Antibody substitutions against a Dysgonomonas lipocalin-like protein

A tryptophan is the bulkiest residue at this site on the Lipocalin-like domain-containing protein from Dysgonomonas, where strands and neighbouring loops present a mix of aromatic, polar and charged side chains. The binder is an antibody Fv. All structures and outcomes here are computational: a prediction, not an assay, decides each verdict.

Target sequence: MKHLSCVLLVVLVISCSSDNENEPEYIDNSLLWGSWYRKDTSVDSTVYIFKTDLCTSEYWETWPTTSKVDSYSWTYKLTKDNIILNDKHERPYKLAGNKLSVFENKSTWIEYTKVE

Starting design: VH: QVQLQQSDAELVKPGASVKISCKASGYIFTDNVIHWAKQKPEQGLEWIGYIVSDTGHAKYNEKFKGKATLTADKSSSTAYMQLNSLTSEDSAVYFCKRSTYAHWGQGTTLTVSS VL: DIQMTQSPASLSVSVGETVTITCRASENIYRELAWYQQKQGKSPQLLVYAADFESDGVPSRFSGSGSGTQYSLKINSLQSEDFGSYYCQHNFGRPRTFGGGTRLEIK

Structure prediction before any mutation:
């Protein structure tokens, strides 16, 4: 009698402890670390650089000479489905091999290639 | 702390040229571009162009080609805008700014008067 | 050239009111849009970039929104220090055109 009652109470207590899910489940972000490149047009390109806690976007002009003309930096965290910039701005992403796709501008998927 | 310090106000005669400076500090000058904008009283802001501090290449609003010449000096971390063949239409406050969205200089007032 | 149509050109409002300023681009600018505040005699100060990212130190009563060709700056519960001029600017291509501005005045 008492032996079986203790087992049932432990199971019920464990089941009740997991319901507070207001915080996102952040995951390890090391798969993103490094630089990711896209040629936007014949004359410009974008590079994303992910470090441990910062994401930097660099805009490059490639004609007449290659030069960095702009950059932006954000703090970032990673969930299963999103990159979270500045603790507020979610960007859906897909990561497959050396390809990173990010849903940008609330309108379109943009694909980047890992820089070796 | 990032700062863009512009040269003092200029009073010049029509037909002259002027060179406005924008000295940068608090960041790596060659990592960014310097944009320039014109603001006339009651007419808002106009984008003039930018200079790539690292390479010395400039890009211009077509409206300002021939009027403005943008240059940069890496050794002094200073961008320059020369305005040529000045007329009263060139009287304005001119701003430099770092990159597309970030830090602005304090402005340089140009008065072209006879 | 991408034209930026900003409205209203001026607005008289009281402290505590909510204001919306709009910018329409003549073509898609892909959320490459900034909002600036300018106090008389001062340089413009960045409020919002990339359509809805608040610049550091900007009060939470300022918010940006929009996509495609339609963008807005909202100011909730206006404070006395919010009066001045407001400009949008796109950064999609060249020239990087400004909106015509909105002068926000105390009623």
């Amino acid at each position: 009698m008492k032996h079986l009652s203790c087992v049932l109470l432990v199971v019920l207590v464990i089941s009740c402890s997991s319901d507070n899910e207001n915080e996102p489940e952040y995951i390890d972000n090391s798969l993103l670390w490094g630089s990711w490149y896209r040629k936007d047009t014949s004359v410009d390109s974008t590079v994303y650089i992910f470090k441990t806690d910062l994401c930097t976007s660099e805009y490059w002009e490639t004609w007449p000479t290659t030069s960095k003309v702009d950059s932006y930096s954000w703090t970032y965290k990673l969930t299963k489905d999103n990159i979270i910039l500045n603790d507020k701005h979610e960007r859906p992403y897909k990561l497959a091999g050396n390809k990173l796709s990010v849903f940008e501008n609330k309108s379109t998927w943009i694909e980047y290639t890992k820089v070796e | 702390q990032v700062q863009l310090q512009q040269s003092d106000a200029e009073l010049v005669k029509p037909g002259a040229s002027v060179k406005i400076s924008c000295k940068a500090s608090g960041y790596i000058f060659t990592d960014n571009v310097i944009h320039w904008a014109k603001q006339k009283p009651e007419q808002g802001l106009e984008w003039i162009g930018y200079i790539v501090s690292d390479t010395g290449h400039a890009k211009y609003n077509e409206k300002f080609k021939g009027k403005a010449t943008l240059t940069a000096d890496k050794s002094s971390s200073t961008a320059y805008m020369q305005l040529n063949s000045l007329t009263s239409e060139d009287s304005a406050v001119y701003f430099c700014k770092r990159s597309t969205y970030a830090h602005w200089g304090q402005g340089t007032t140009l008065t072209v008067s006879s | 050239d991408i034209q930026m149509t900003q409205s209203p050109a001026s607005l008289s409002v009281s402290v505590g009111e909510t204001v919306t300023i709009t910018c329409r681009a003549s073509e898609n600018i892909y959320r490459e849009l900034a909002w600036y505040q300018q106090k008389q005699g001062k340089s413009p100060q960045l409020l919002v970039y990339a359509a809805d990212f608040e610049s550091d130190g900007v009060p939470s009563r300022f918010s940006g929104s929009g996509s495609g060709t339609q963008y807005s700056l909202k100011i909730n519960s206006l404070q006395s220090e919010d009066f001045g001029s407001y400009y949008c600017q796109h950064n999609f291509g060249r020239p990087r055109t400004f909106g015509g501005g909105t002068r926000l005045e105390i009623k």

HC and LC mark the antibody's heavy and light chains, each numbered sequentially; residues without either label belong to the target. Each variant is built on the running best, initially the starting design.

The first variant combines HC p.Thr100Ser and LC p.Asn91Tyr. The CDR-H3 threonine hydrogen-bonds to Asp70, and the CDR-L3 asparagine grazes Asp70 and Tyr72. Relative to the running best, predicted binding deteriorates. Serine keeps the hydrogen bonds and tyrosine only brushes Tyr72, but the pose shifts, perhaps to accommodate the larger ring.

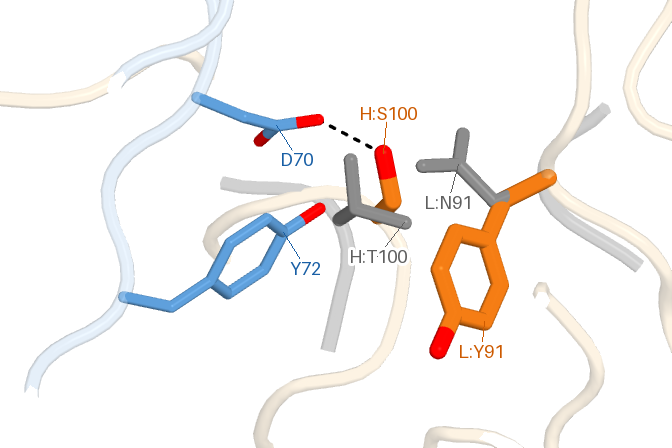
HC p.Thr100Ser and LC p.Asn91Tyr with Asp70 and Tyr72, showing old side chains in gray, new ones in orange and target residues in blue. The close-ups each come from a single predicted structure, whose polar contacts are dashed; only those that persist from model to model count as bonds in the text.

Next come HC p.Thr55Ile, HC p.His57Phe and LC p.Arg94Trp. In CDR-H2, the threonine skims Thr65 and Ser67, while the histidine rests against Pro64 and Thr65 and hydrogen-bonds to the latter. The CDR-L3 arginine forms a salt bridge with Glu61. Once these substitutions are made, the modelled interaction is severely undermined. No reliable placement emerges, plausibly because hydrophobic side chains cannot replace those polar bonds.

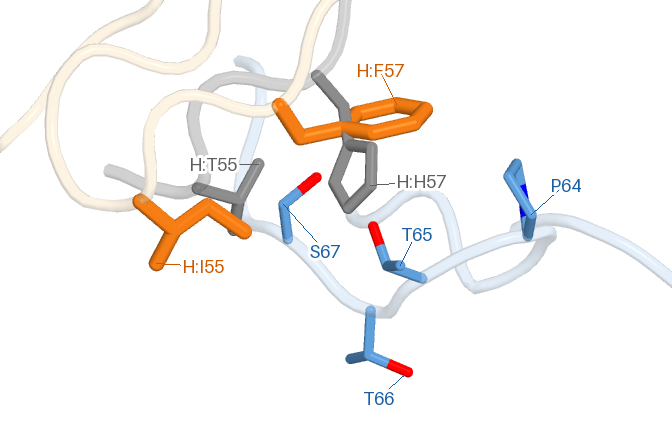
HC p.His57Phe and HC p.Thr55Ile with Pro64, Thr65 and Ser67.

LC p.Asp52Glu lengthens a CDR-L2 residue salt-bridged to Lys106, and LC p.Asn91Tyr again replaces the asparagine near Asp70 and Tyr72. The variant is classed as affinity-reducing in the prediction. Glutamate trades Lys106 for His89 and Arg91, tyrosine packs and hydrogen-bonds with Tyr72, and HC Tyr101 gains Ser71. These contacts do not explain the decline, though the recurring tyrosine substitution is a suspect.

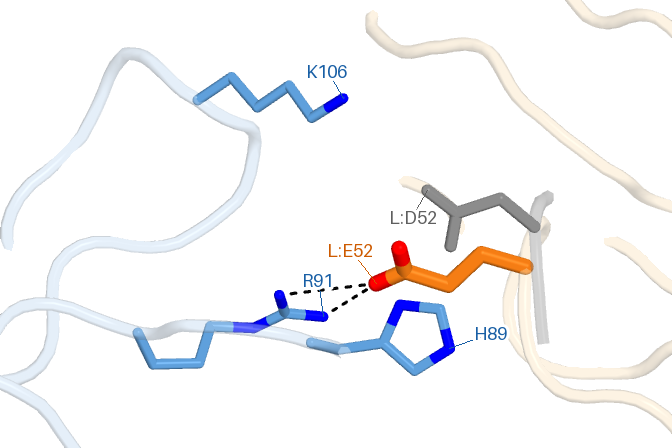
LC p.Asp52Glu with His89, Arg91 and Lys106.

HC p.Val52Tyr, HC p.His57Met and LC p.Asp52Thr replace, respectively, a CDR-H2 valine grazing Ser67 through Val69, the histidine on Pro64 and Thr65, and the partner of Lys106. Computed binding is far weaker. The antibody cannot be positioned with confidence; crowding by tyrosine and the loss of polar partners could both contribute.

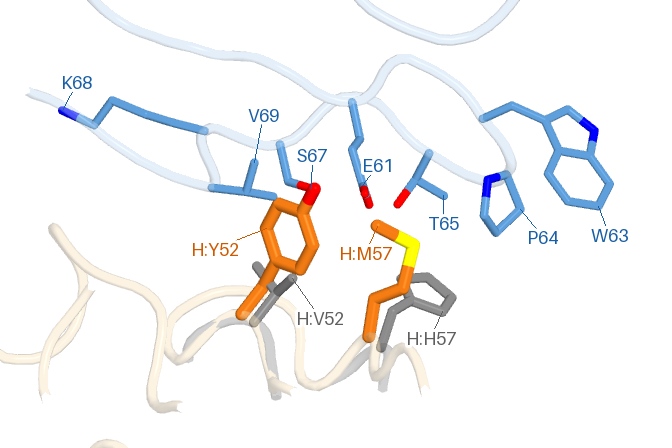
HC p.His57Met and HC p.Val52Tyr laid onto the earlier pose, with Glu61, Pro64, Thr65 and Val69.

HC p.Thr55Gly and HC p.Tyr101His accompany LC p.Tyr30Phe. The threonine skims Thr65 and Ser67, the CDR-H3 tyrosine leans on Tyr72, and the CDR-L1 tyrosine brushes Asn105. Predicted binding improves, and all three enter the running best. Neither glycine nor the new histidine holds a steady contact here, and phenylalanine still brushes Asn105, but HC His57 gains a hydrogen bond to Glu61. Glycine may let CDR-H2 settle differently, although no substitution is isolated.

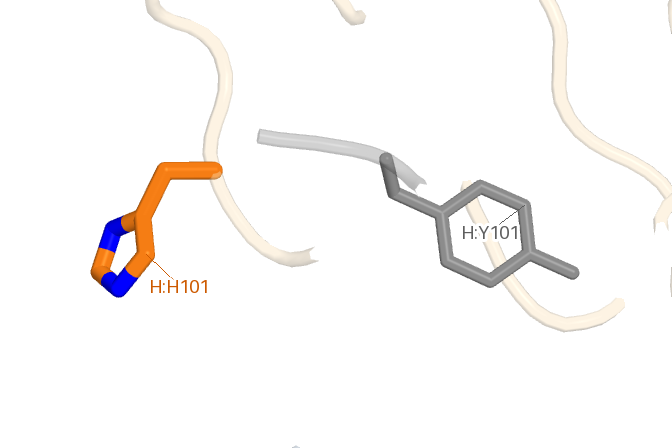
HC p.Tyr101His, with no target residue near enough to draw.

HC p.Thr30Leu changes a CDR-H1 residue without a stable contact, while LC p.Glu54Phe replaces the CDR-L2 salt-bridge partner of Lys88. With both made, the modelled interaction is greatly undermined. Leucine finds no partner and phenylalanine merely skims Lys88, so the lost charge pair is the likelier cause.

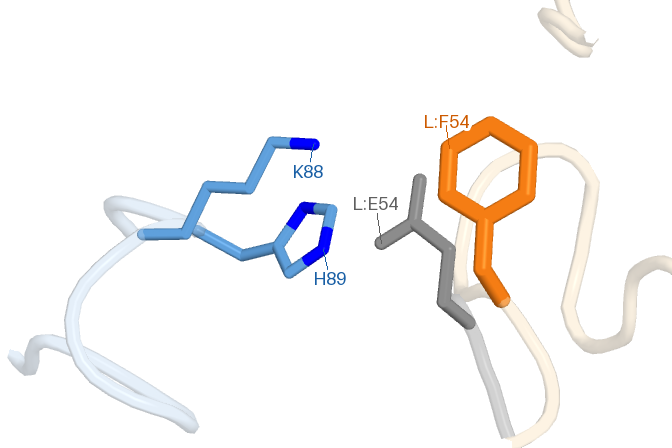
LC p.Glu54Phe with Lys88 and His89.

HC p.Val33Met alters a CDR-H1 residue lying against Val69, and LC p.Phe30Gln alters the ring brushing Asn105. The prediction classes this variant as affinity-enhancing, and both substitutions are carried forward. Glutamine still only grazes Asn105, but the pose shifts. Methionine covers Val69 and Asp70, and its backbone hydrogen-bonds to that of Val69. HC Asp31 pairs with the Ser71 backbone, and HC Asn32 bonds to Asp70 and the Ser71 backbone. This strand-like pairing probably outweighs the loss of HC Tyr50's contacts with Glu61 and Val69 and of HC Val52's with Ser67.

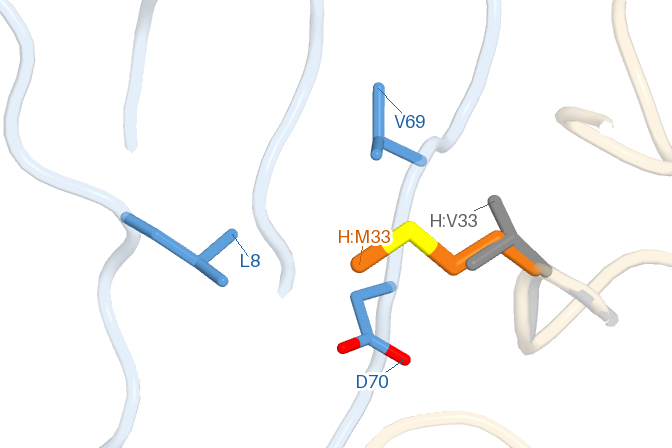
HC p.Val33Met with Val69 and Asp70.

HC p.Asn32Tyr replaces that asparagine bonded to Asp70 and Ser71, alongside LC p.Gly93Ile at a CDR-L3 position with no steady contact. Computed binding is weaker. Tyrosine lies against Ser71 without either hydrogen bond, isoleucine engages nothing, and HC His101 loses the Tyr72 contact it makes in the running best. New contacts from HC Asp31 and HC Thr100 apparently cannot make up for the small amide.

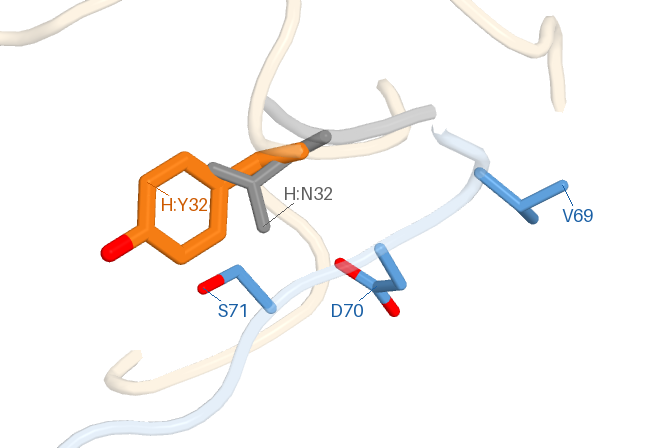
HC p.Asn32Tyr with Val69, Asp70 and Ser71.

LC p.Gln30Tyr and LC p.Glu32Phe put rings into CDR-L1, where glutamine grazes Asn105 and glutamate has no lasting partner. Relative to the running best, predicted binding deteriorates. Both rings just brush Asn105, and LC Asp52 gains a backbone hydrogen bond to His89. The contacts leave the decline unexplained.

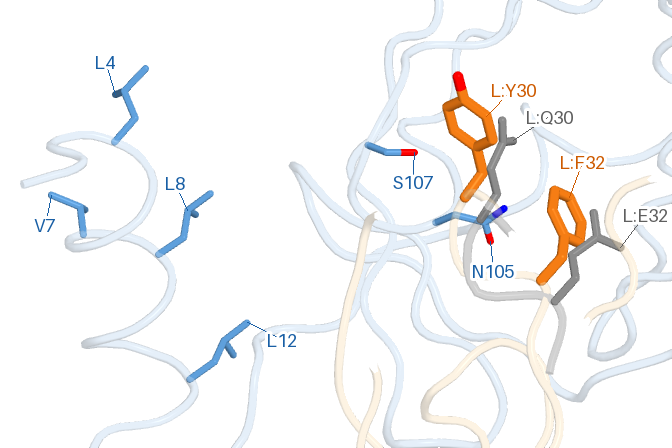
LC p.Gln30Tyr and LC p.Glu32Phe with Asn105 and Ser107.

LC p.Glu27Met and LC p.Asn91Gln change CDR-L1 and CDR-L3 residues that make no stable contact in this pose. The modelled interaction is preserved at about the same level, and the running best stands. Neither replacement engages the target, which probably explains the tolerance.

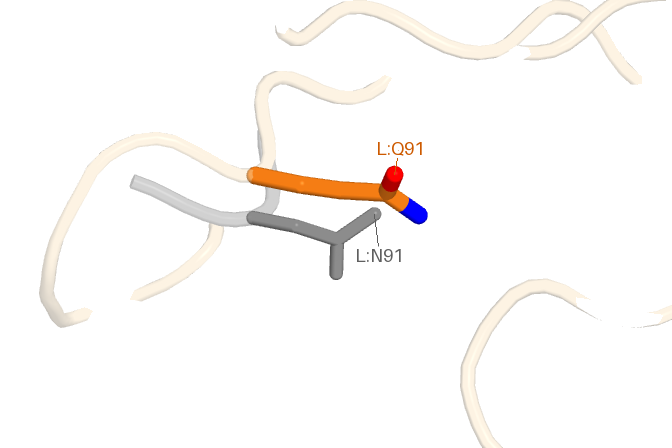
LC p.Asn91Gln, with no target residue near enough to draw.

HC p.Asp54Gly comes with LC p.Glu32Lys and LC p.Phe92Ile. The CDR-H2 aspartate sits against Ser67 and hydrogen-bonds to the Lys68 backbone; the LC residues have no steady contacts. The predicted effect is strongly affinity-reducing. Glycine only skims Ser67, lysine brushes Thr46 and Tyr59, and isoleucine brushes Tyr59. The pose moves, HC Asp31 and HC Asn32 lose their strand hydrogen bonds, and LC Arg31 nears the like-charged Arg91. Bonds regained to Glu61 and Asp70 seem insufficient to offset this.

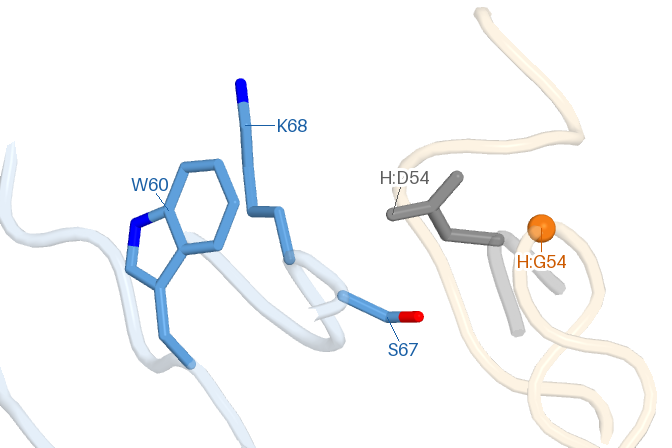
HC p.Asp54Gly with Ser67 and Lys68.

HC p.Val52Asp, HC p.His57Tyr and HC p.His101Phe follow. The valine rests on Val69, HC His57 engages Glu61 and Pro64, and HC His101 engages Tyr72 and the Ser71 backbone. Computed binding is much weaker. Aspartate bonds to Ser67, tyrosine keeps only Pro64, and phenylalanine disengages. In the shifted pose, LC Arg94 and LC Arg96 form salt bridges with Glu61 and Asp70, but HC Asp31 and HC Asn32 again lose their strand bonds, which appear to matter more.

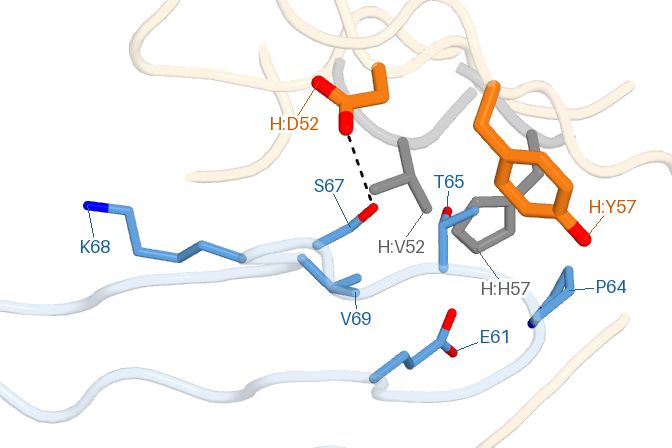
HC p.His57Tyr and HC p.Val52Asp with Glu61, Pro64, Ser67 and Val69.

HC p.Thr30Trp enlarges a residue now grazing Lys68, and LC p.Arg31Val removes a CDR-L1 arginine lying against Lys106 despite their shared charge. Predicted binding deteriorates. Tryptophan still only grazes Lys68, and valine settles on Asn105. The pose shifts, adding bonds to Glu61 and Asn105, but the HC Asp31 and HC Asn32 strand bonds break, probably costing more than any relief from repulsion.

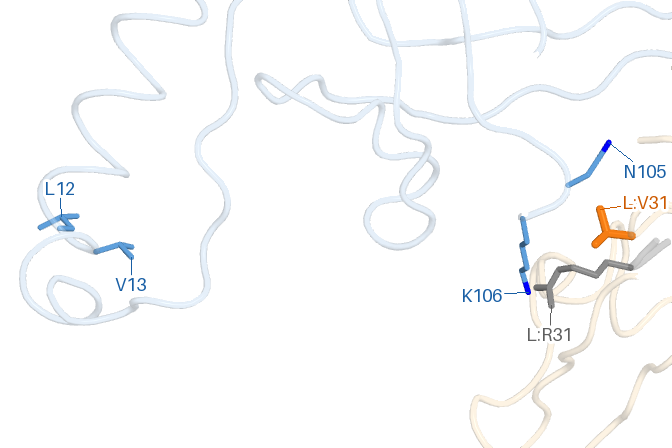
LC p.Arg31Val with Asn105 and Lys106.

LC p.Glu32Ile and LC p.Phe92Asn replace residues in CDR-L1 and CDR-L3 that have no steady target partner. Once they are made, the modelled interaction is undermined. Isoleucine grazes Asn105 and asparagine engages nothing, so direct contacts offer no explanation.

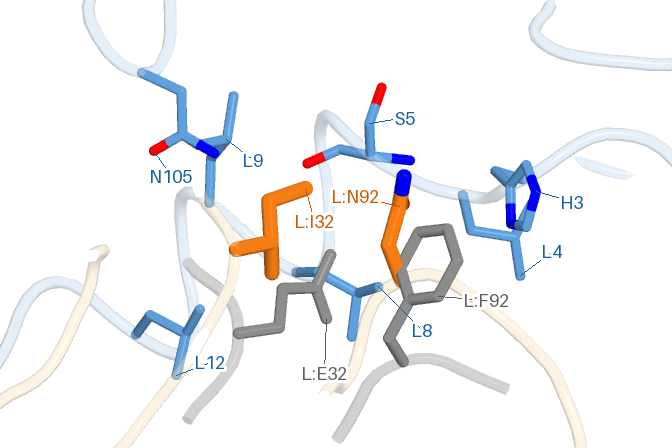
LC p.Glu32Ile and LC p.Phe92Asn with Leu4, Leu8 and Asn105.

HC p.Asn32Tyr, HC p.Asp54Asn and LC p.Arg31Leu replace the partners of Asp70 and Ser71, of Ser67 and Lys68, and of Lys106, respectively. The prediction is strongly affinity-reducing. The new asparagine and leucine keep their predecessors' partners, but tyrosine only skims the strand. As the pose shifts, HC Met33 loses its backbone bond to Val69 and framework LC Tyr49 trades Trp74 for Asn86. Disrupted strand pairing is again the likely cost, despite new bonds to Ser71 and His89.

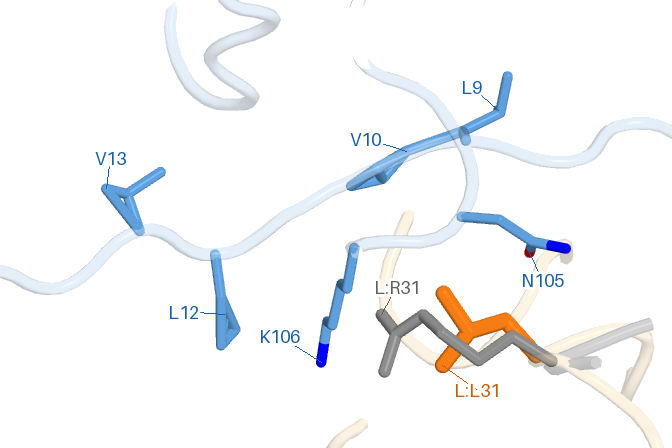
LC p.Arg31Leu with Asn105 and Lys106.

The overall best carries HC p.Val33Met, HC p.Thr55Gly, HC p.Tyr101His and LC p.Tyr30Gln. It is predicted to bind far better than the start, with moderate confidence in its interface.

Final design: VH: QVQLQQSDAELVKPGASVKISCKASGYIFTDNMIHWAKQKPEQGLEWIGYIVSDGGHAKYNEKFKGKATLTADKSSSTAYMQLNSLTSEDSAVYFCKRSTHAHWGQGTTLTVSS VL: DIQMTQSPASLSVSVGETVTITCRASENIQRELAWYQQKQGKSPQLLVYAADFESDGVPSRFSGSGSGTQYSLKINSLQSEDFGSYYCQHNFGRPRTFGGGTRLEIK

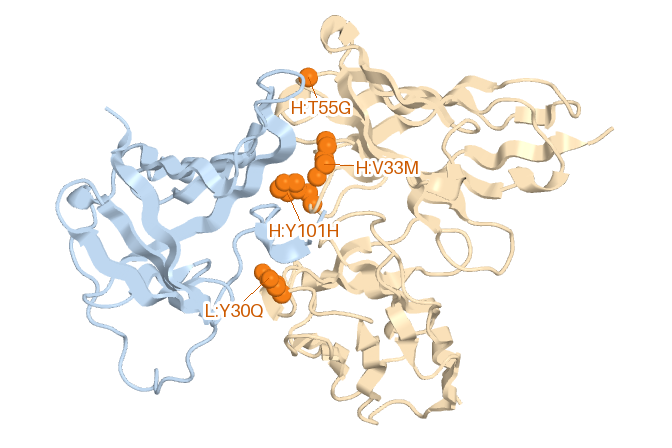
The final complex, with the target pale blue, the binder pale orange and side chains that differ from the start as orange spheres.

The predictions favor a binder that pairs with the strand at Val69, Asp70 and Ser71. That means backbone bonds from HC Asp31 and HC Met33, a flexible hydrophobic side chain at HC position 33, and small polar partners for Asp70 at HC Asn32 and HC Ser99. HC Asp31 also offers a negative charge to Lys68, HC Val52 covers Val69, and HC Asp54 bonds to the Lys68 backbone. Histidines at HC positions 57 and 101 combine hydrogen bonding with packing, against Pro64 and Tyr72 respectively. LC Phe53 supplies an aromatic ring for Trp74, Leu85 and His89, LC Tyr49 a hydrogen bond to Trp74, and LC Glu54 an acid for Lys88.

The predictions disfavor variants that replace HC Asn32, HC His57 or LC Glu54 with aromatic or hydrophobic alternatives, put tyrosine at LC position 91, or change LC Arg31 or LC Glu32. Because substitutions always come in groups, these individual assignments remain inferences. The most consistent warning is against gaining peripheral contacts at the expense of the strand pairing.